Engineer: The target is a bacterial acetyltransferase, a ribosomal protein N-acetylase.

Target sequence: MSWQRSPWPVTLRHGTLALRPLRRRDREAWEEQRTHNREWLTPWDATSPVPGAGPASFGQMVRWHGRQGRDGSAYTWGVVLDDDRPDRDRLVGLLSLGGIQYGSVLSGSIGYWIDRREAGRGLTPTAVAMATDWAFRSAGLHRVEVNIRPENAASLRVVAKLGLRDEGLRRAYLHVDGAWRDHRTFAVTAEEVPDGLLVRWLASRPRP

Starting binder: MAERFIREFDREVRRHMRKLGKDTSGALEEIRRLVRENAHDMSALFNALMSFLKRNGIKEISRFEVNQFVARVIEELR

Here is the predicted structure of the unmutated complex.
């Protein structure tokens, strides 16, 4: 019984929503998304306490995400909507599973953003549930958490919809919008959702 | 049963060491020693193996793969 190589790359799919690795050809869509959503995302974007850190270009960022995924140190997907044509999908956000610790911890943290024009469609809770289930089933993790600035009401609604357990406040936890910011931590473990978080979410959401 | 997983890990380690032009003799026994010394704690074993890979310049064995090995070995030693 040989062990499995990294489960990355991978595309996760539910209906027209998919989570797929970013590609170099996504650059224009990415830039449009960042420009259109700038004021909505800036208060929640991770920033470096060290000047000049980070990838110099979109292409470097895509290569960096690929290296992280192959290593199992972080998994970053573009959130996309397709119309049964995967080669013509539309980028609408980003989801990362990072901060991964192995050994006796087996934990990772999900961060995300969605295009404000797509809000209110249940896309974010669905995407988070998809990635969480994959983390448990394929990435060997026991626990997934989401760390949310207390001021981020939209993200707090997402974790409430998913029923994630509130584990309290972490003081000055992440460098966001130019400073160290407090975050509330919400979590779920594999045994809490034996049939999957996605199944739980889909069963609990209001019918259209 | 743990020895089977140790030998699999050793084969991967030696394959990458050869690509780097390094002497592969002693790799298996070092891996056995790390398992023996750290079998009580999955994090201790994971960290010991990551340190071993780093000392040998091996970048191609992923954190995911080391975790797979640790999980299998520890399960067999219970």
């Amino acid at each position: 019984m040989s062990w499995q190589r990294s489960p990355w790359p991978v595309t996760l799919r539910h209906g027209t929503l998919a989570l797929r690795p970013l590609r170099r050809r996504d650059r224009e869509a990415w830039e449009e998304q960042r420009t259109h959503n700038r004021e909505w995302l800036t208060p929640w974007d991770a920033t470096s306490p060290v000047p000049g850190a980070g990838p110099a270009s979109f292409g470097q960022m895509v290569r960096w995400h690929g290296r992280q995924g192959r290593d199992g140190s972080a998994y970053t997907w573009g959130v996309v909507l397709d119309d049964d044509r995967p080669d013509r999908d539309r980028l609408v956000g980003l989801l990362s599973l990072g901060g991964i610790q192995y050994g006796s911890v087996l934990s990772g943290s999900i961060g995300y953003w969605i295009d404000r024009r797509e809000a209110g469609r249940g896309l974010t809770p669905t995407a988070v549930a998809m990635a969480t289930d994959w983390a448990f089933r394929s990435a060997g993790l026991h626990r997934v958490e989401v760390n949310i600035r207390p001021e981020n009401a939209a993200s707090l609604r997402v974790v409430a919809k998913l029923g994630l357990r509130d584990e309290g406040l972490r003081r000055a936890y992440l460098h966001v919008d130019g400073a160290w910011r407090d975050h509330r931590t919400f979590a779920v473990t594999a045994e809490e959702v034996p049939d999957g978080l996605l199944v739980r979410w889909l069963a609990s959401r209001p019918r259209p | 049963m743990a020895e089977r997983f140790i030998r699999e890990f050793d084969r991967e380690v030696r394959r990458h060491m050869r690509k780097l032009g390094k002497d592969t003799s002693g790799a298996l026994e070092e891996i056995r020693r790390l398992v023996r010394e750290n079998a009580h704690d999955m994090s201790a074993l994971f960290n010991a193996l990551m340190s071993f890979l780093k000392r040998n310049g091996i970048k191609e064995i992923s954190r995911f793969e080391v975790n797979q090995f640790v999980a299998r070995v520890i399960e067999e030693l219970r």

Analyst: All structures and binding outcomes here are predicted, not measured.

Engineer: The first binder mutant is Met42→Ala/Glu65→Gln/Arg72→Ala. On the target, Met42 touches Gly103, Glu65 contacts Trp3 and salt-bridges Arg5, and Arg72 hydrogen-bonds to Ser2's backbone. What happens?

Analyst: It scores above the start and becomes the working design. Ala42 still touches target Gly103, Gln65 rests against Arg5 without the salt bridge, and Ala72 has no stable contact. Binder Ser62 gains a hydrogen bond to Arg5's backbone, which may help, but no single mutation can be credited.

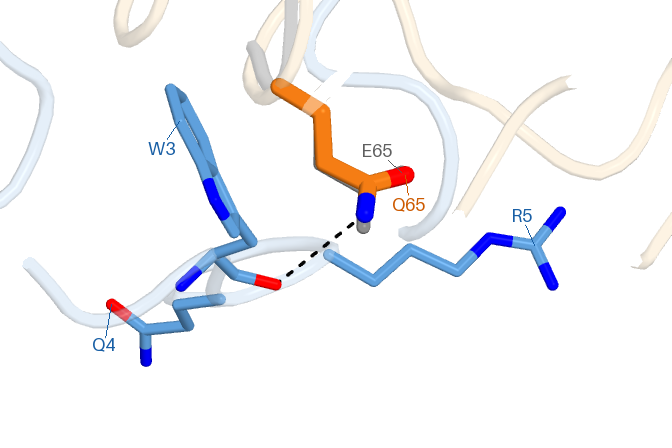
Glu65→Gln, with the old side chain gray, the new one orange, and target Trp3, Gln4 and Arg5 blue. Throughout, dashed lines are the polar contacts of just the one model drawn; the text goes by what most predictions agree on, which may be fewer bonds.

Engineer: And Ser43→His/Arg63→His? Ser43 hydrogen-bonds to target Ser104's backbone. Arg63 bonds through its backbone to target Asp71 and lies against Ser73 and Tyr102.

Analyst: That scores far below the working design, with no reliable placement of the binder. A rigid ring may fit poorly at either site.

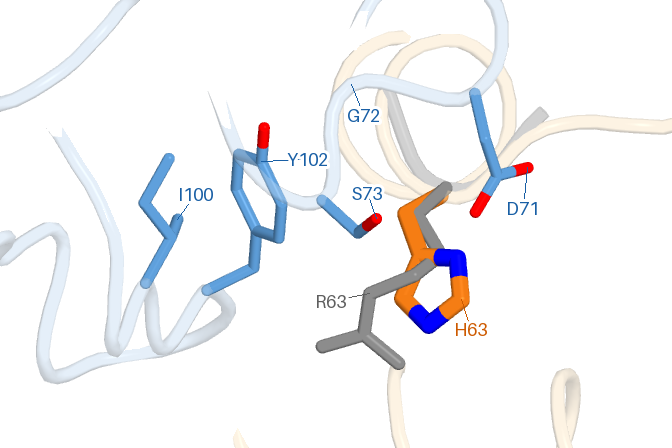
Arg63→His beside target Asp71, Ser73 and Tyr102.

Engineer: What about Glu8→Ser? The glutamate touches and hydrogen-bonds to target Trp3.

Analyst: It scores about level and is not kept. Serine preserves both interactions and adds a bond to target Met1's backbone, so the charge seems dispensable.

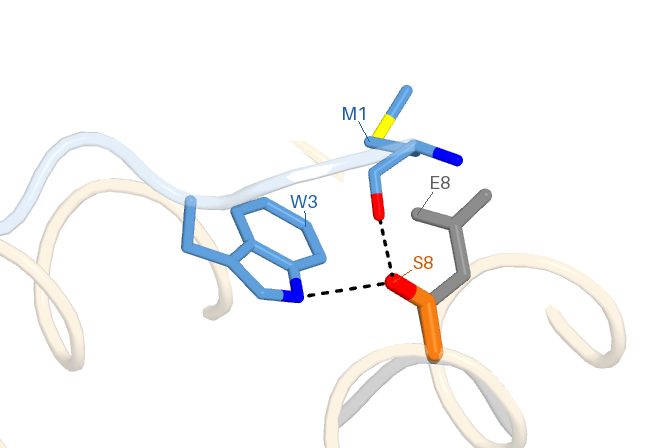
Glu8→Ser with target Met1 and Trp3.

Engineer: Phe5 lies against target Met1 and Trp3. How does Phe5→Leu do?

Analyst: Essentially unchanged, so Phe5 stays. Leucine keeps Trp3 but loses Met1, suggesting that this contact matters little.

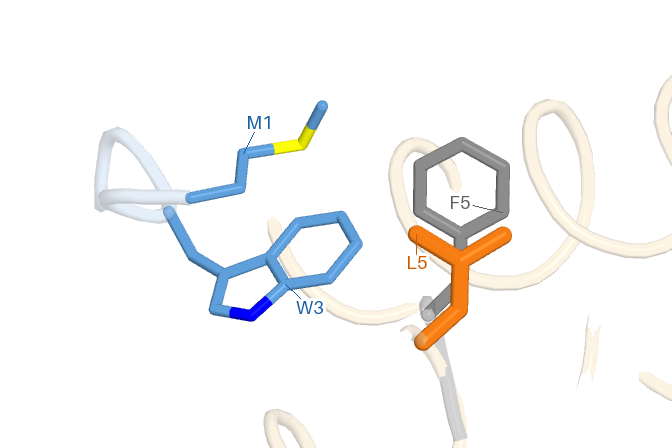
Phe5→Leu near target Met1 and Trp3.

Engineer: What of Arg63→Asp/Gln65→Leu? Arg63 sits against target Asp71, Ser73 and Tyr102, and Gln65 against Arg5.

Analyst: The pair scores far below the working design. Asp63 keeps the backbone pairing with target Asp71 and still touches Tyr102, but loses its other contacts, while Leu65 shifts to Trp3. Repulsion between the aspartates is plausible, though leucine may share the blame.

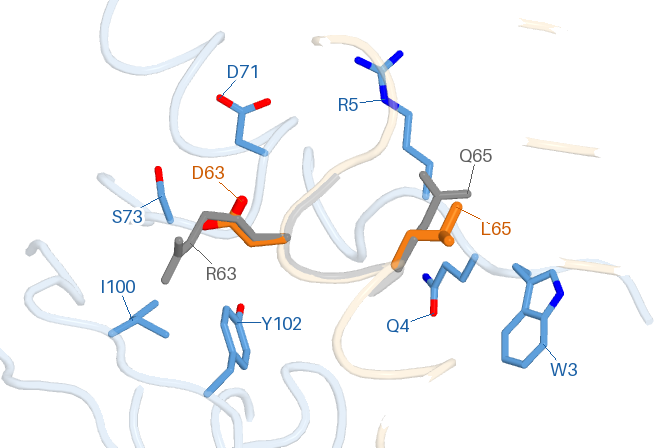
Arg63→Asp/Gln65→Leu amid target Trp3, Arg5, Asp71 and Tyr102.

Engineer: Arg63→Lys/Phe69→Lys changes that same arginine and a ring touching target Trp3. Where does it land?

Analyst: Below the working design. Lys63 retains the bonds to target Asp71 and Lys69 reaches Trp3, but binder Glu8 and Gln68 lose that tryptophan. Poorer packing around Trp3 may be the cost.

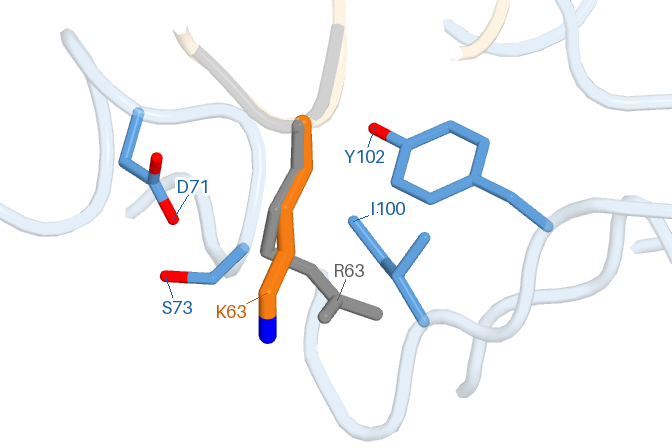
Arg63→Lys alongside target Asp71, Ser73 and Tyr102.

Engineer: Asn67 rests on target Tyr102. What does Asn67→Lys do?

Analyst: It scores far below the working design, and the binder's position becomes uncertain. This spot probably cannot accommodate a long, charged side chain.

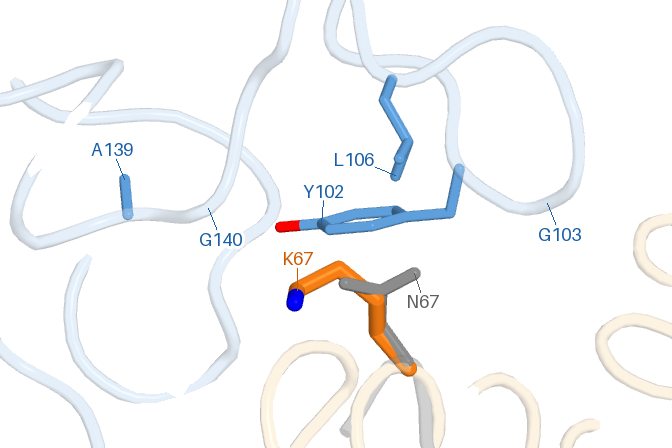
Asn67→Lys with target Tyr102, Gly103 and Leu106.

Engineer: And Ser43→Arg, at the hydrogen bond to target Ser104's backbone?

Analyst: This mutant scores below the working design. Arginine loses the bond and only grazes target Gly103, Ser104 and Val105. A short hydroxyl side chain apparently meets that backbone better.

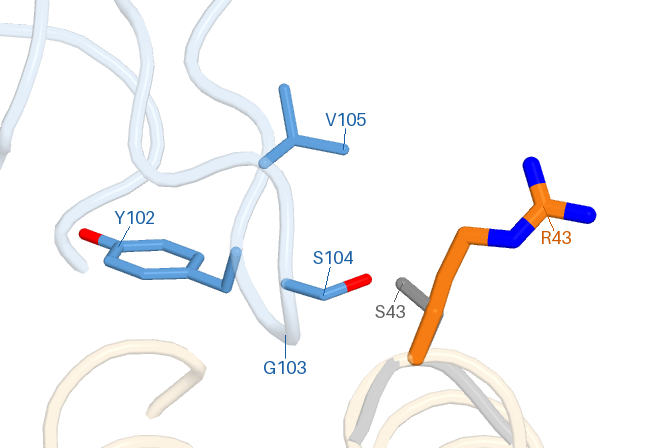
Ser43→Arg near target Gly103, Ser104 and Val105.

Engineer: How about Lys59→Asp/Phe64→Thr? Lys59 brushes target Arg5. Phe64 nestles among target Gln4, Ser6, Pro7 and Ala139, and pairs backbones with Asp71.

Analyst: It scores far below the working design, without a dependable complex. Threonine probably underfills the ring's space, though the charge reversal could contribute.

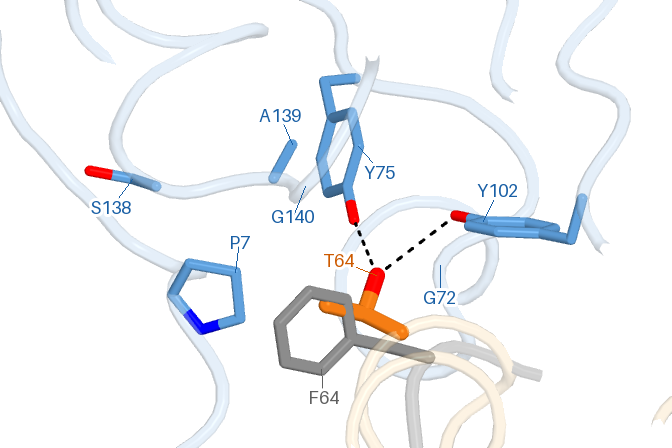
Phe64→Thr among target Pro7, Tyr75 and Ala139.

Engineer: Ser43→Asn/Phe64→Lys alters the serine bonded to target Ser104 and that same ring. What follows?

Analyst: It also scores far below, and no convincing arrangement emerges. Burying a charge beside target Pro7 and Ala139 would be costly, but asparagine's effect cannot be separated.

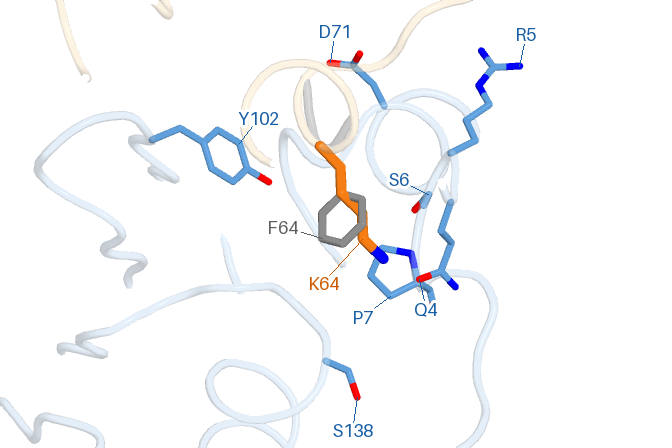
Phe64→Lys overlaid on the working design's pose, near target Gln4, Ser6 and Pro7.

Engineer: What about Glu8→Ser/Ala71→Gln? Glu8 bonds to target Trp3, while binder Ala71 has no lasting contact.

Analyst: This scores above the working design and replaces it. Gln71 hydrogen-bonds to target Gly103's backbone and touches Leu106, and Ser8 bonds to target Met1 and Trp3. Since Glu8→Ser alone is neutral, the gain likely comes from glutamine spanning a gap that alanine cannot.

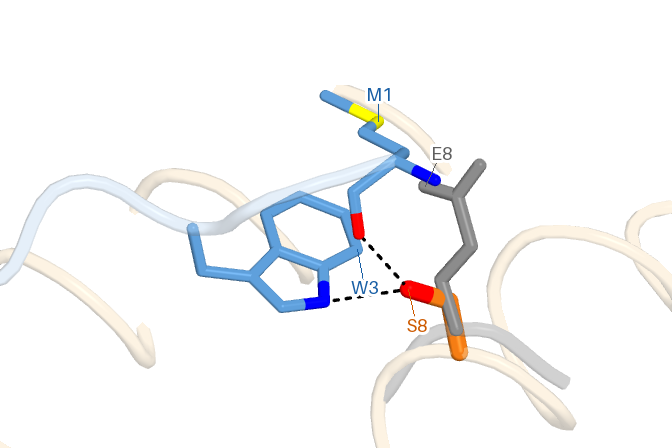
Glu8→Ser beside target Met1 and Trp3.

Engineer: And Ala42→Gln/Phe64→Val/Gln68→Lys? On the target, Ala42 touches Gly103, Phe64 occupies the Pro7 site, and Gln68 contacts Trp3 and bonds to Gln4's backbone.

Analyst: Together they score far below the working design. Gln42 and Lys68 both form hydrogen bonds to the target backbone, but Val64, though still touching Pro7, loses the pairing with target Asp71. That loss may outweigh the new bonds.

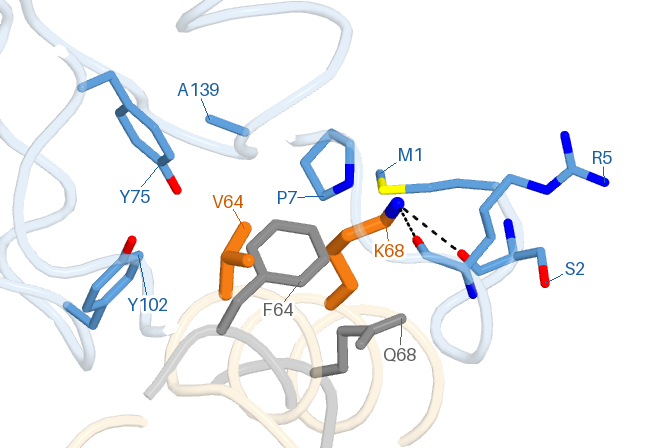
Phe64→Val/Gln68→Lys with target Ser2, Arg5, Pro7 and Ala139.

Engineer: How does Phe9→Trp/Ala42→Tyr/Ser62→Arg fare? Phe9 skims target Trp3, Ala42 meets Gly103, and Ser62 touches Asp71 and bonds to Arg5's backbone.

Analyst: Far below the working design, with no trustworthy binding geometry. Every side chain grows, so crowding is a reasonable guess.

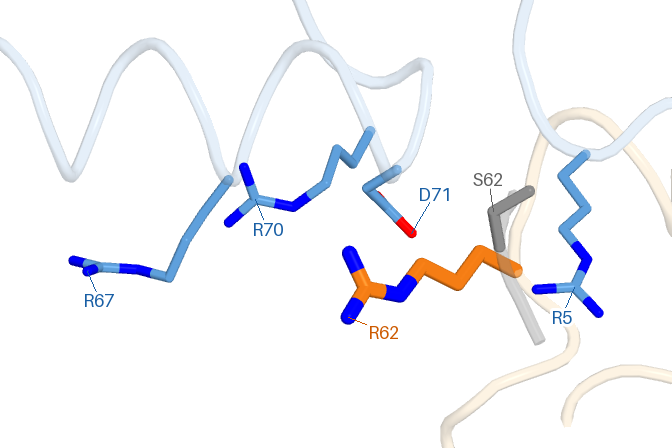
Ser62→Arg near target Arg5, Arg70 and Asp71.

Engineer: Gln68 lies against target Trp3 and Gln4, bonding to the latter's backbone. What does Gln68→Glu give?

Analyst: It scores above the working design and is carried forward. Glu68 keeps Trp3 and salt-bridges target Arg5, while binder Gln65 takes over the Gln4 bond. Binder Phe9 and Glu12 replace Phe5 and Ser8 in packing against Trp3. Adding a complementary charge at nearly constant size probably explains the gain.

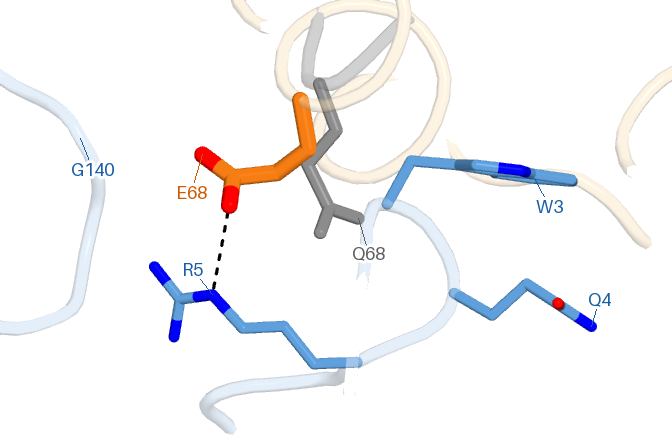
Gln68→Glu with target Trp3, Gln4 and Arg5.

Engineer: And Phe64→Val/Gln71→Met? Phe64 now contacts target Arg5, Pro7, Ala139 and Asp71, and Gln71 bonds to target Gly103.

Analyst: The mutant scores far below the working design and cannot be placed reliably. Valine offers less packing surface and methionine lacks the bonding amide, so either could be responsible.

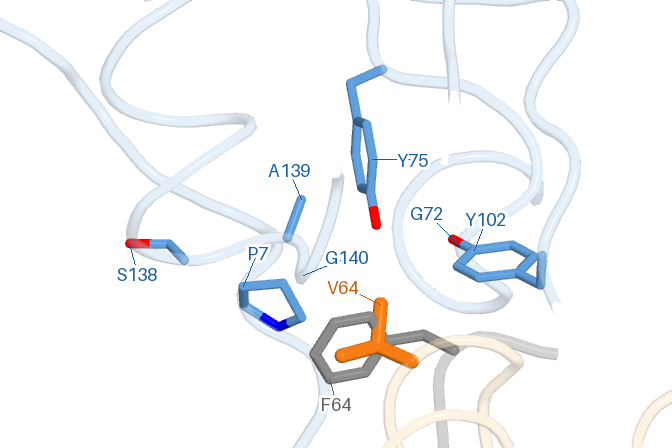
Phe64→Val among target Pro7, Tyr75 and Ala139.

Engineer: What of Phe5→Arg/Ala42→Leu/Phe69→Val? Phe5 grazes target Trp3, Phe69 rests on it, and Ala42 touches target Gly103.

Analyst: That scores far below the working design. The binder's new Arg5 bonds to target Met1's backbone and Leu42 extends to Ser104, but Val69 hardly reaches Trp3. Binder Arg63 and Phe64 also lose backbone bonds to target Asp71, which a new salt bridge from Arg63 seemingly cannot offset.

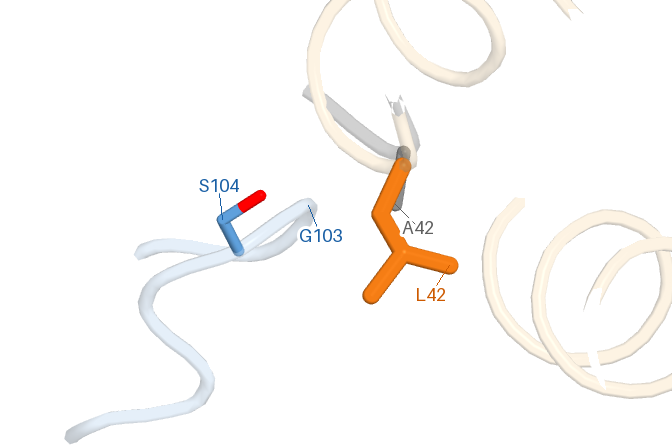
Ala42→Leu beside target Gly103 and Ser104.

Engineer: How about Phe69→Leu alone, at that contact with target Trp3?

Analyst: It scores far below the working design. Leucine makes no lasting contact, and binder Ser8, Gln65 and Asn67 lose hydrogen bonds to the target. The aromatic ring may hold Trp3 in place and so steady the wider interface.

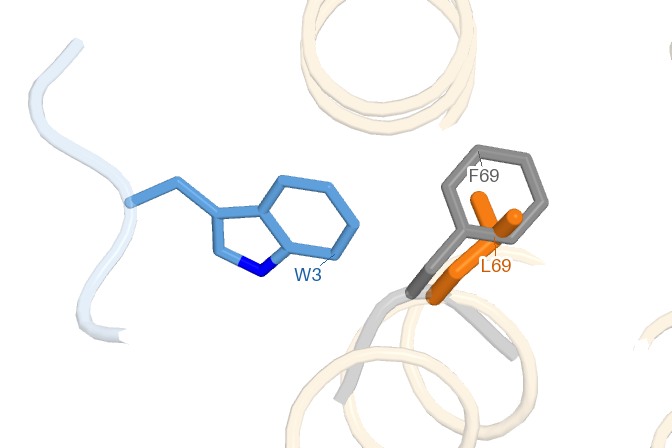
Phe69→Leu next to target Trp3.

Engineer: And Gln65→Asn/Glu68→Tyr? Both old residues touch target Trp3, with Gln65 bonding to Gln4's backbone and Glu68 pairing with Arg5.

Analyst: This pair scores far below the working design. Asn65 touches only target Trp3 and Tyr68 only Gln4. The hydrogen bond, the salt bridge and binder Phe69's contact with Trp3 all disappear, and each loss could contribute.

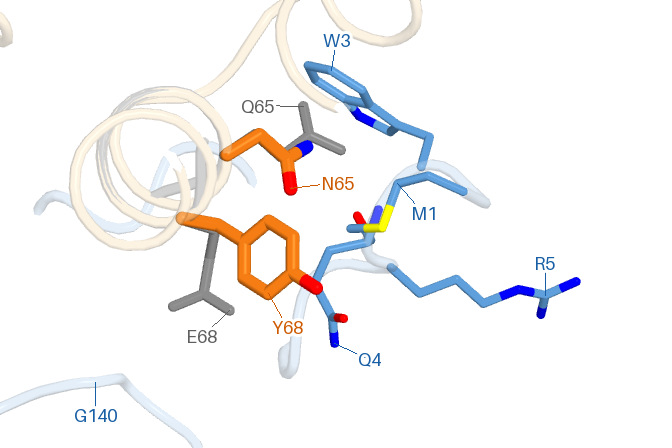
Gln65→Asn/Glu68→Tyr with target Trp3, Gln4 and Arg5.

Engineer: Which design is best overall?

Analyst: The one carrying Glu8→Ser/Met42→Ala/Glu65→Gln/Gln68→Glu/Ala71→Gln/Arg72→Ala. It scores far above the start, with a confidently predicted interface.

Its sequence: MAERFIRSFDREVRRHMRKLGKDTSGALEEIRRLVRENAHDASALFNALMSFLKRNGIKEISRFQVNEFVQAVIEELR

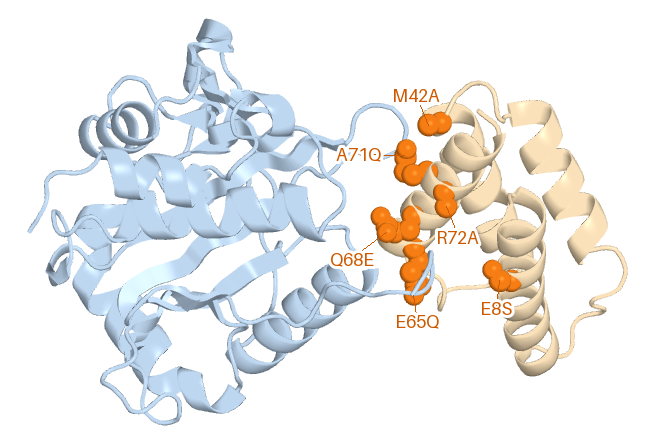
The final complex, target pale blue and binder pale orange, with side chains that differ from the start as orange spheres.

Engineer: What does this target want from a binder?

Analyst: The predictions favor an interface carried by the binder's fourth helix, with Phe64 against target Pro7 and Ala139, and Phe69 against target Trp3. Even leucine falls short at 69. Every mutant replacing Phe64 scores far lower too, although each carries other changes.

Around those rings, they favor polar groups that reach the target's backbone: Gln65 to Gln4, Asn67 and Gln71 to Gly103, and, from the third helix, a small Ser43 to Ser104. Binder Arg63 and Phe64 pair backbones with target Asp71, and an acid at 68 complements target Arg5.

Binder positions 5 and 8 tolerate some change. The predictions argue against shrinking the two rings, lysine at 67, arginine at 43 and, less certainly, an acid at 63.